The target is an anti-sigma factor antagonist from Micromonosporaceae.

Target sequence: MQLLIRQTESGTQVRFTLEGEIDLATVGDVRDAVIATLARSRPRSVVLDLALVTFIDSTGIGELVACHKAATVSGAELVLESLSPFVRRQIWATGLLGLFGLPTDSPLGDPDGVR

Starting binder sequence: SVREAVREFLAVLRDNFGEIKRLNKEDKEEAAEVFEELASKWERRGKRLREEYGEAAADAERQANRLAGIFRELARLIREDVDAAGRKLDEVLA

Predicted structure:
């Protein structure tokens, strides 16, 4: 399966819009894009927009954590946005919503359901 | 490698396992279901690799099935004894 990554910049924020699946076949693609952006643009904020991400597995979740660590070392904050109920449930179940600054009080994320 | 990526995920899970321990009973059941789904997906991945590549993928299938077993055991322990689930993570990462 393919993963499409589109990047836009606004001020000190870079936004990555991801579409498709984040799994073993595509792992590394997000990490490479984020690391290159951190080195080139030195943003203060990195947003991973997951609205069009339909699947994530354990390797994908691990890669998102690696991206978060790289951003923190670079002085940037990395956040996840627009999680589908499926993706949110996966990240919630692993205890990682708090790492990404997301509300941790529900696996379904009722407020996030509206966008 | 696949083995390295999964080991990194399990280490992250271990380091953040306190969030799972604090879940109420209903939410622990929901979390356990997610781990069962992860297990099923790893089994399917291993099976697809074996079907596509035959004997060359036998080790990959065995790794996938081992990982699926770990996730199923975590699901069981989250439901029954969440502290033991944390100890299982320590054991598999040793």

Every gain, loss and neutral effect described here, like every structure, is computed rather than measured.

The first variant, D27K, is predicted to weaken binding relative to the starting design. Binder D27, in helix 2, rests against target W92, whereas the lysine variant cannot be placed reliably on the target. The charge reversal may be responsible, but no contacts are available to test that reading.

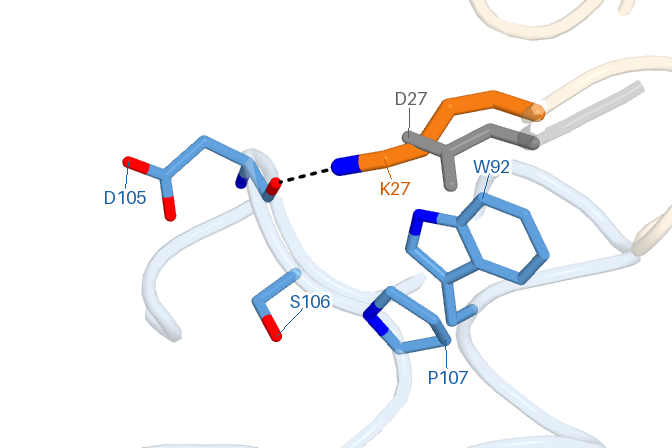
D27K near target W92, D105, S106 and P107, with the old side chain in gray, the new one in orange and target residues in blue. Dashes in these pictures mark polar contacts in a single prediction; the text follows the consensus of the predictions, so the two can differ.

L13V/W42V is disfavored by the calculation. In the starting binder, L13 of helix 1 meets target T94, while W42 of helix 2 lies against target T59 and hydrogen-bonds to S58. Shrinking both leaves the binding mode uncertain, and neither edit can be blamed individually.

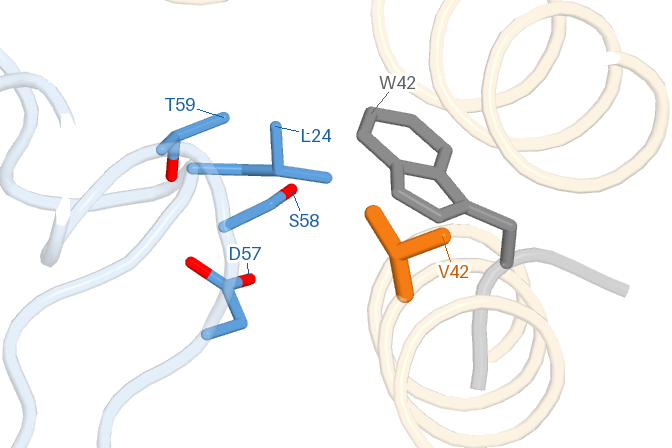
W42V with target L24, D57, S58 and T59.

V12A is predicted to strengthen binding greatly and becomes the incumbent. Alanine keeps the contacts that valine makes from helix 1 to target V65 and L96. Binder E8 now reaches target G62 and forms a salt bridge with K69, and binder W42 meets target L24, although binder I20 leaves target A93. The smaller side chain probably lets the helix settle closer while still covering the hydrophobic patch.

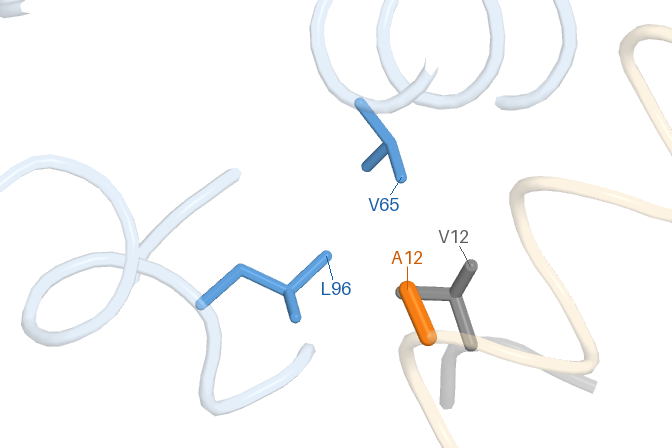
V12A beside target V65 and L96.

F71E is far inferior by the score. The phenylalanine, in helix 3, only grazes target S58, to which the glutamate forms a hydrogen bond. Among other shifts, binder R45 trades target L24 for a salt bridge with D23, and binder A31 loses target A93. These mixed changes do not explain so large a penalty.

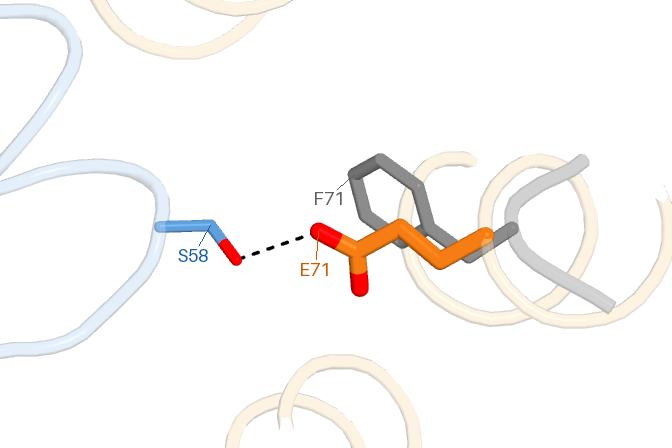
F71E next to target S58.

The L13F variant is expected to be a weaker binder. Phenylalanine retains leucine's contact with target T94, but binder I20 loses that same residue and binder W42 leaves target L24. Despite new contacts elsewhere, the larger ring may disturb the seating of helix 1.

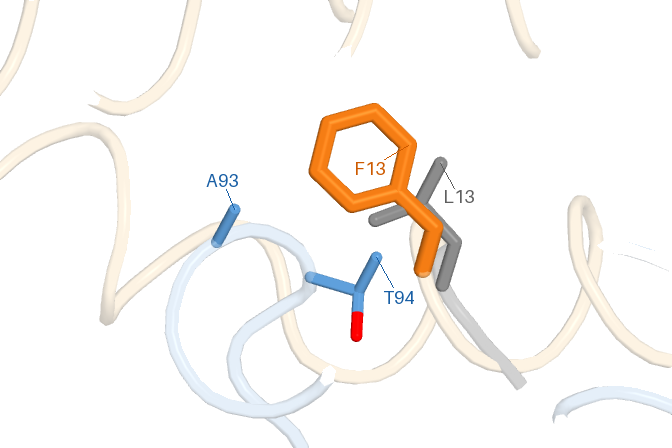
L13F with target A93 and T94.

The calculation strongly disfavors F35N. Binder F35, in helix 2, sits against target T94, and with asparagine no dependable arrangement of the complex emerges. A small polar amide presumably cannot replace the ring's nonpolar packing.

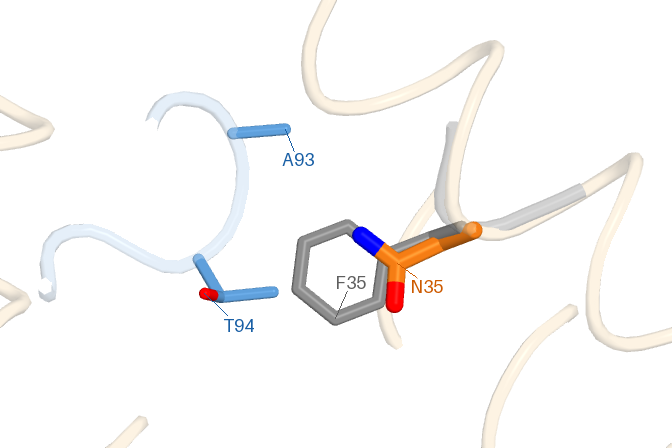
F35N, overlaid on the earlier design's pose, with target A93 and T94.

A12W/E19S is predicted to weaken binding severely. In the incumbent, A12 faces target V65 and L96, and E19 touches target G95; the variant has no trustworthy placement. Crowding by tryptophan would agree with the advantage of alanine over valine, although the serine may also contribute.

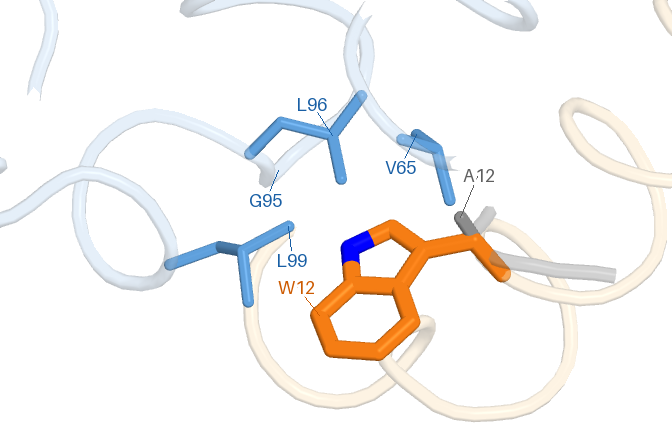
A12W amid target V65, G95, L96 and L99.

V2F/A12I is also far inferior by the score. Binder position 2 keeps target L24, and I12 adds target G62 to V65 and L96. Binder E8, however, loses both target G62 and its salt bridge with K69. The branched isoleucine plausibly props helix 1 away from the surface, though its effect is not separated from that of F2.

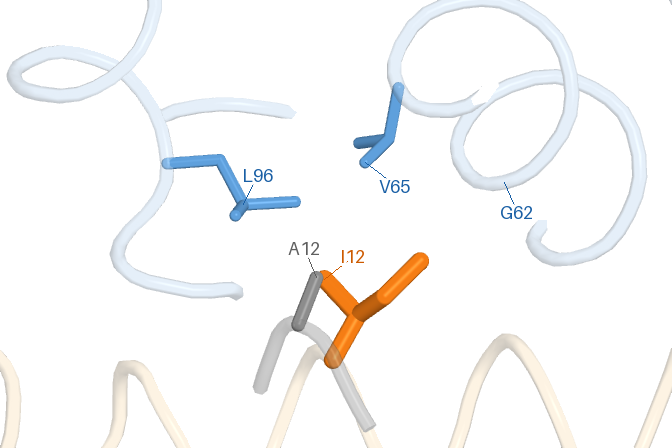
A12I against target G62, V65 and L96.

L38Q/K41A, in helix 2, is disfavored by the calculation. Leucine only brushes target S58 and Q90, whereas glutamine contacts D57 and hydrogen-bonds to Q90 and the S58 backbone. Alanine gives up the lysine's contact with target F55. The new hydrogen bonds may not repay the lost packing and the cost of stripping water from an amide.

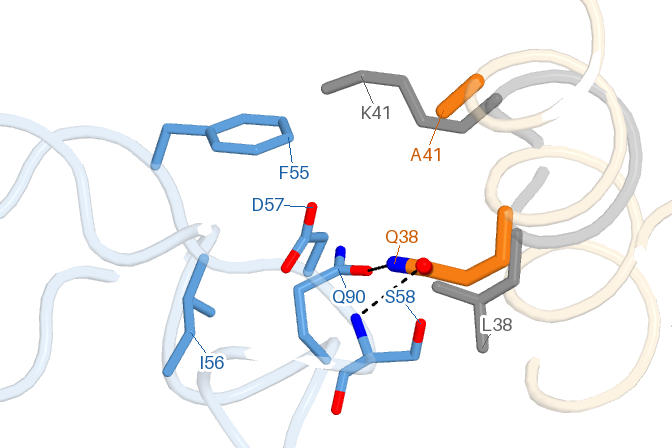
L38Q/K41A with target F55, I56, D57, S58 and Q90.

D27E/K41A leaves predicted binding essentially unchanged and is not retained. Glutamate, one methylene longer than aspartate, keeps target W92 and extends to S106 and L108, hydrogen-bonding to the serine. Binder position 41 again loses target F55. A gain at one site may cancel a loss at the other.

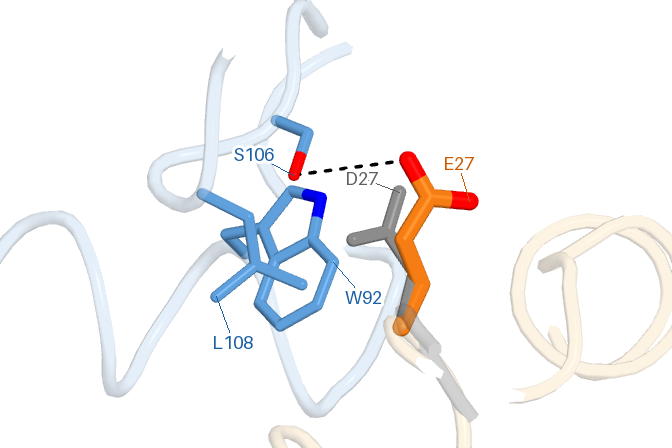
D27E with target W92, S106 and L108.

L13V/D27E is favored by the calculation, and both edits join V12A in the incumbent. Binder E27 makes the same extended contacts, and binder E30 again gains target L108, while V13 only skims target T94 and L96. The glutamate's reach into the target loop is a plausible source of the benefit, but neither edit is tested alone.

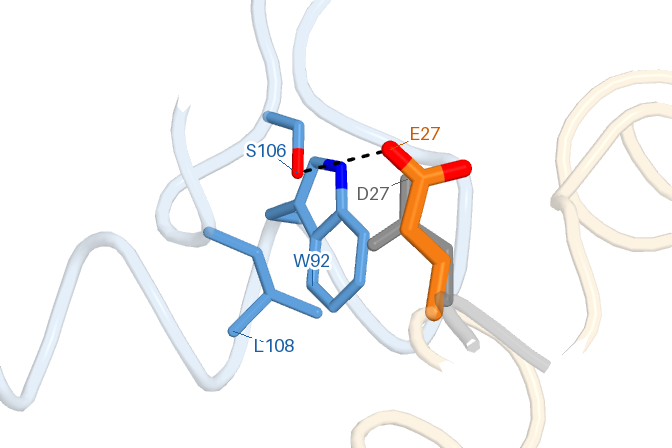
D27E beside target W92, S106 and L108.

W42V is about neutral by the score, so tryptophan stays. Valine lacks the hydrogen bond to target S58 and makes only glancing contact around T59. Binder E33 and R45 lose salt bridges, while binder K41 gains a hydrogen bond to the backbone of target I56 and binder F9 reaches target G62, perhaps in compensation. Valines at both 13 and 42 are disfavored in the starting design, so their tolerance here appears to depend on the surrounding sequence.

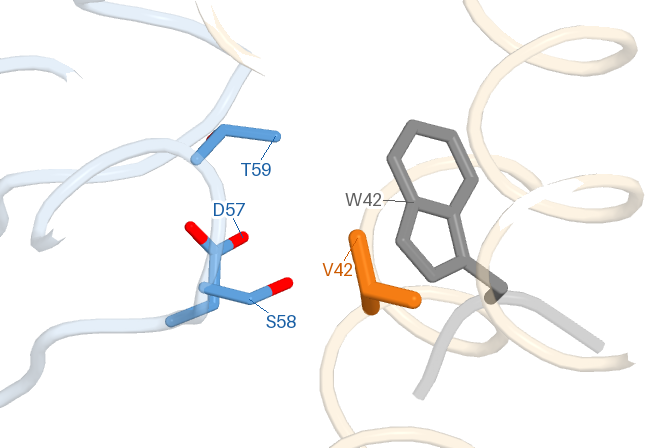
W42V near target D57, S58 and T59.

E19R is predicted to weaken binding. From helix 1, arginine preserves the glutamate's contact with target G95 and adds a hydrogen bond to T104. Since no contact is lost, the modelled interface does not account for the decline.

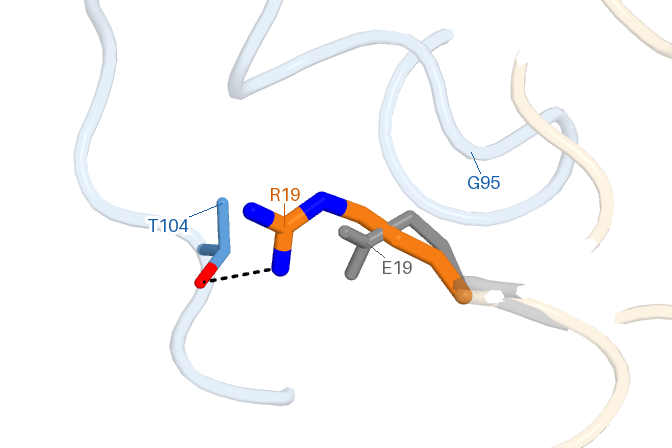
E19R with target G95 and T104.

F71E, applied to the present incumbent, makes little difference to predicted binding and is not kept. A hydrogen bond to target S58 replaces the ring's packing there, and binder E30 gains packing against target R89. This time no contacts disappear elsewhere, suggesting that the earlier penalty depends on context.

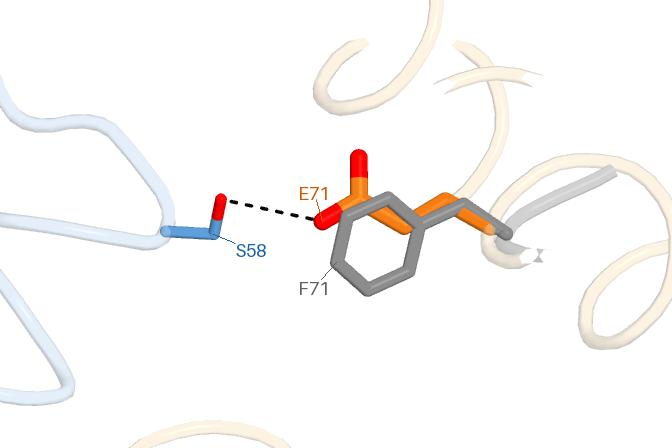
F71E alongside target S58.

The A11E variant is expected to be a stronger binder and becomes the incumbent. Alanine at this helix 1 position has no persistent contact with the target, whereas glutamate forms a salt bridge with target K69. Binder W42 also regains target L24. The likely benefit is a second carboxylate, alongside binder E8, to complement the lysine's positive charge.

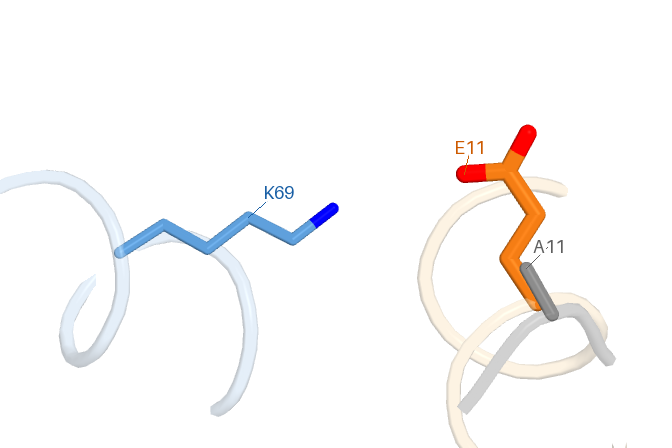
A11E with target K69.

E8K is inferior by the score. The lysine keeps target G62, touches A66 and pairs with E63, but it also approaches the positive charge of target R31. Both salt bridges to target K69, from binder positions 8 and 11, disappear. One new ion pair apparently cannot offset these losses and the repulsion.

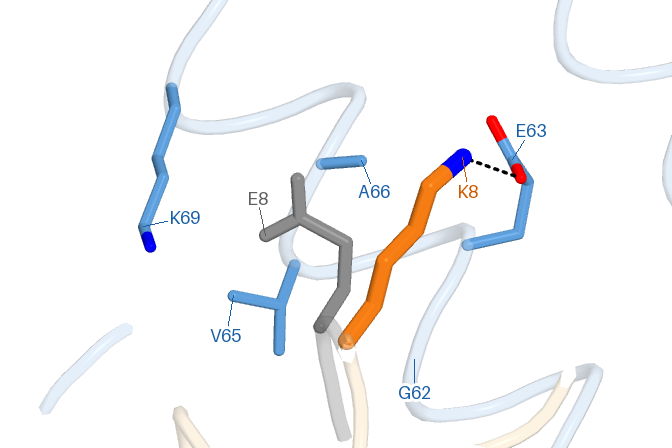
E8K among target G62, E63, V65, A66 and K69.

The calculation disfavors A31R. This helix 2 alanine fits against target A93; arginine keeps that contact, leans on W92 and hydrogen-bonds to its backbone. Meanwhile, binder I20 loses target T94 and binder L23 loses target W92, which suggests that the long side chain displaces useful hydrophobic neighbors.

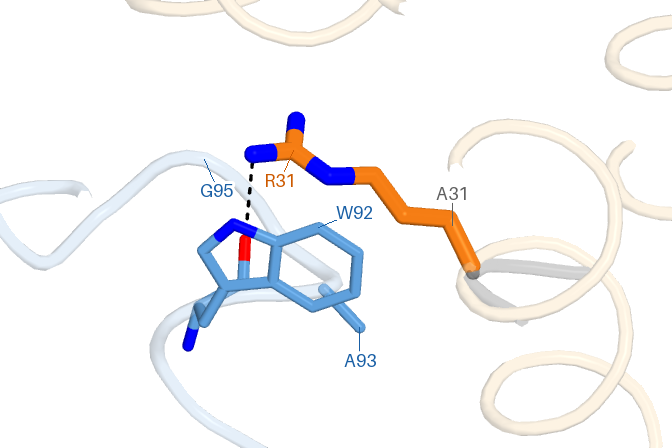
A31R with target W92, A93 and G95.

W42L is predicted to weaken binding. Tryptophan covers target L24 and T59 and hydrogen-bonds to S58, while leucine touches D57, S58 and T59 only lightly. Binder K41 and R45 find new polar partners. Because valine also removes the indole yet is about neutral, the contacts do not explain why leucine fares worse.

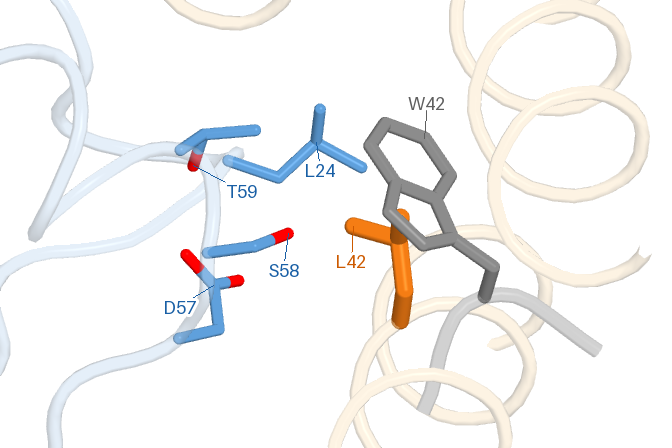
W42L near target L24, D57, S58 and T59.

N16Y/L23F is roughly level with the incumbent by the score and is not adopted. Tyrosine in helix 1 adds target L99 to the existing L96 contact, and phenylalanine in the following loop adds target A93 to W92. Binder V2 loses target L24, and binder K41 shifts from target F55 to L24. The added aromatic surface seems to redistribute packing without a net gain.

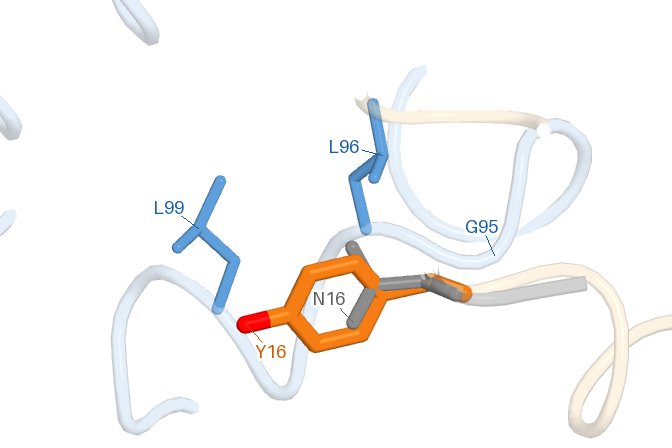
N16Y with target G95, L96 and L99.

The best design overall carries A11E/V12A/L13V/D27E. It is expected to be a much stronger binder than the starting design, and its interface is modelled with confidence.

Final binder sequence: SVREAVREFLEAVRDNFGEIKRLNKEEKEEAAEVFEELASKWERRGKRLREEYGEAAADAERQANRLAGIFRELARLIREDVDAAGRKLDEVLA

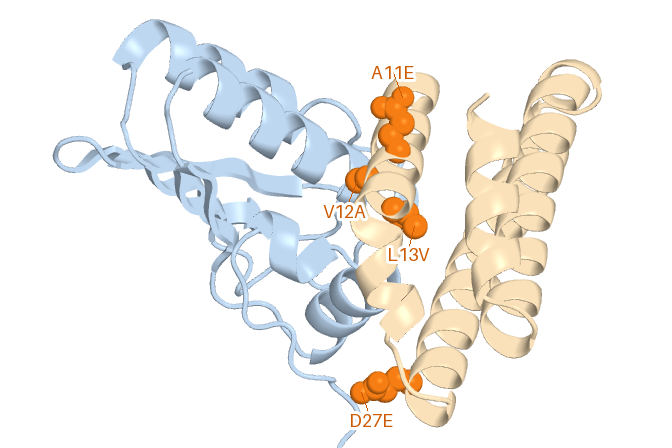
The final complex, with the target in pale blue, the binder in pale orange and side chains that differ from the start as orange spheres.

The predictions favor a binder whose first helix combines a close fit with complementary charge. Position 12 is best kept small against target V65 and L96, with alanine giving the clearest gain, and glutamates at 8 and 11 suit target K69. Binder F9 and I20, never varied, supply nonpolar contact around target T94.

On helix 2, the calculations favor alanine at 31 against target A93 and phenylalanine at 35 against target T94. Glutamate at 27 spans target W92, S106 and L108, although its benefit is seen only together with L13V. Binder E30, E33 and E37, also untested, surround target R89, while binder L38, K41 and W42 cover the target surface from F55 to T59. Positions 42 and 71 tolerate some replacements, depending on the rest of the sequence.

The predictions argue against bulk at binder positions 12 and 13, a small polar residue at 35, and the basic residues tried at 8, 19, 27 and 31. Several disfavored variants gain a hydrogen bond, so a new polar contact is by itself a poor guide to predicted binding and should be weighed against the packing and ion pairs it displaces.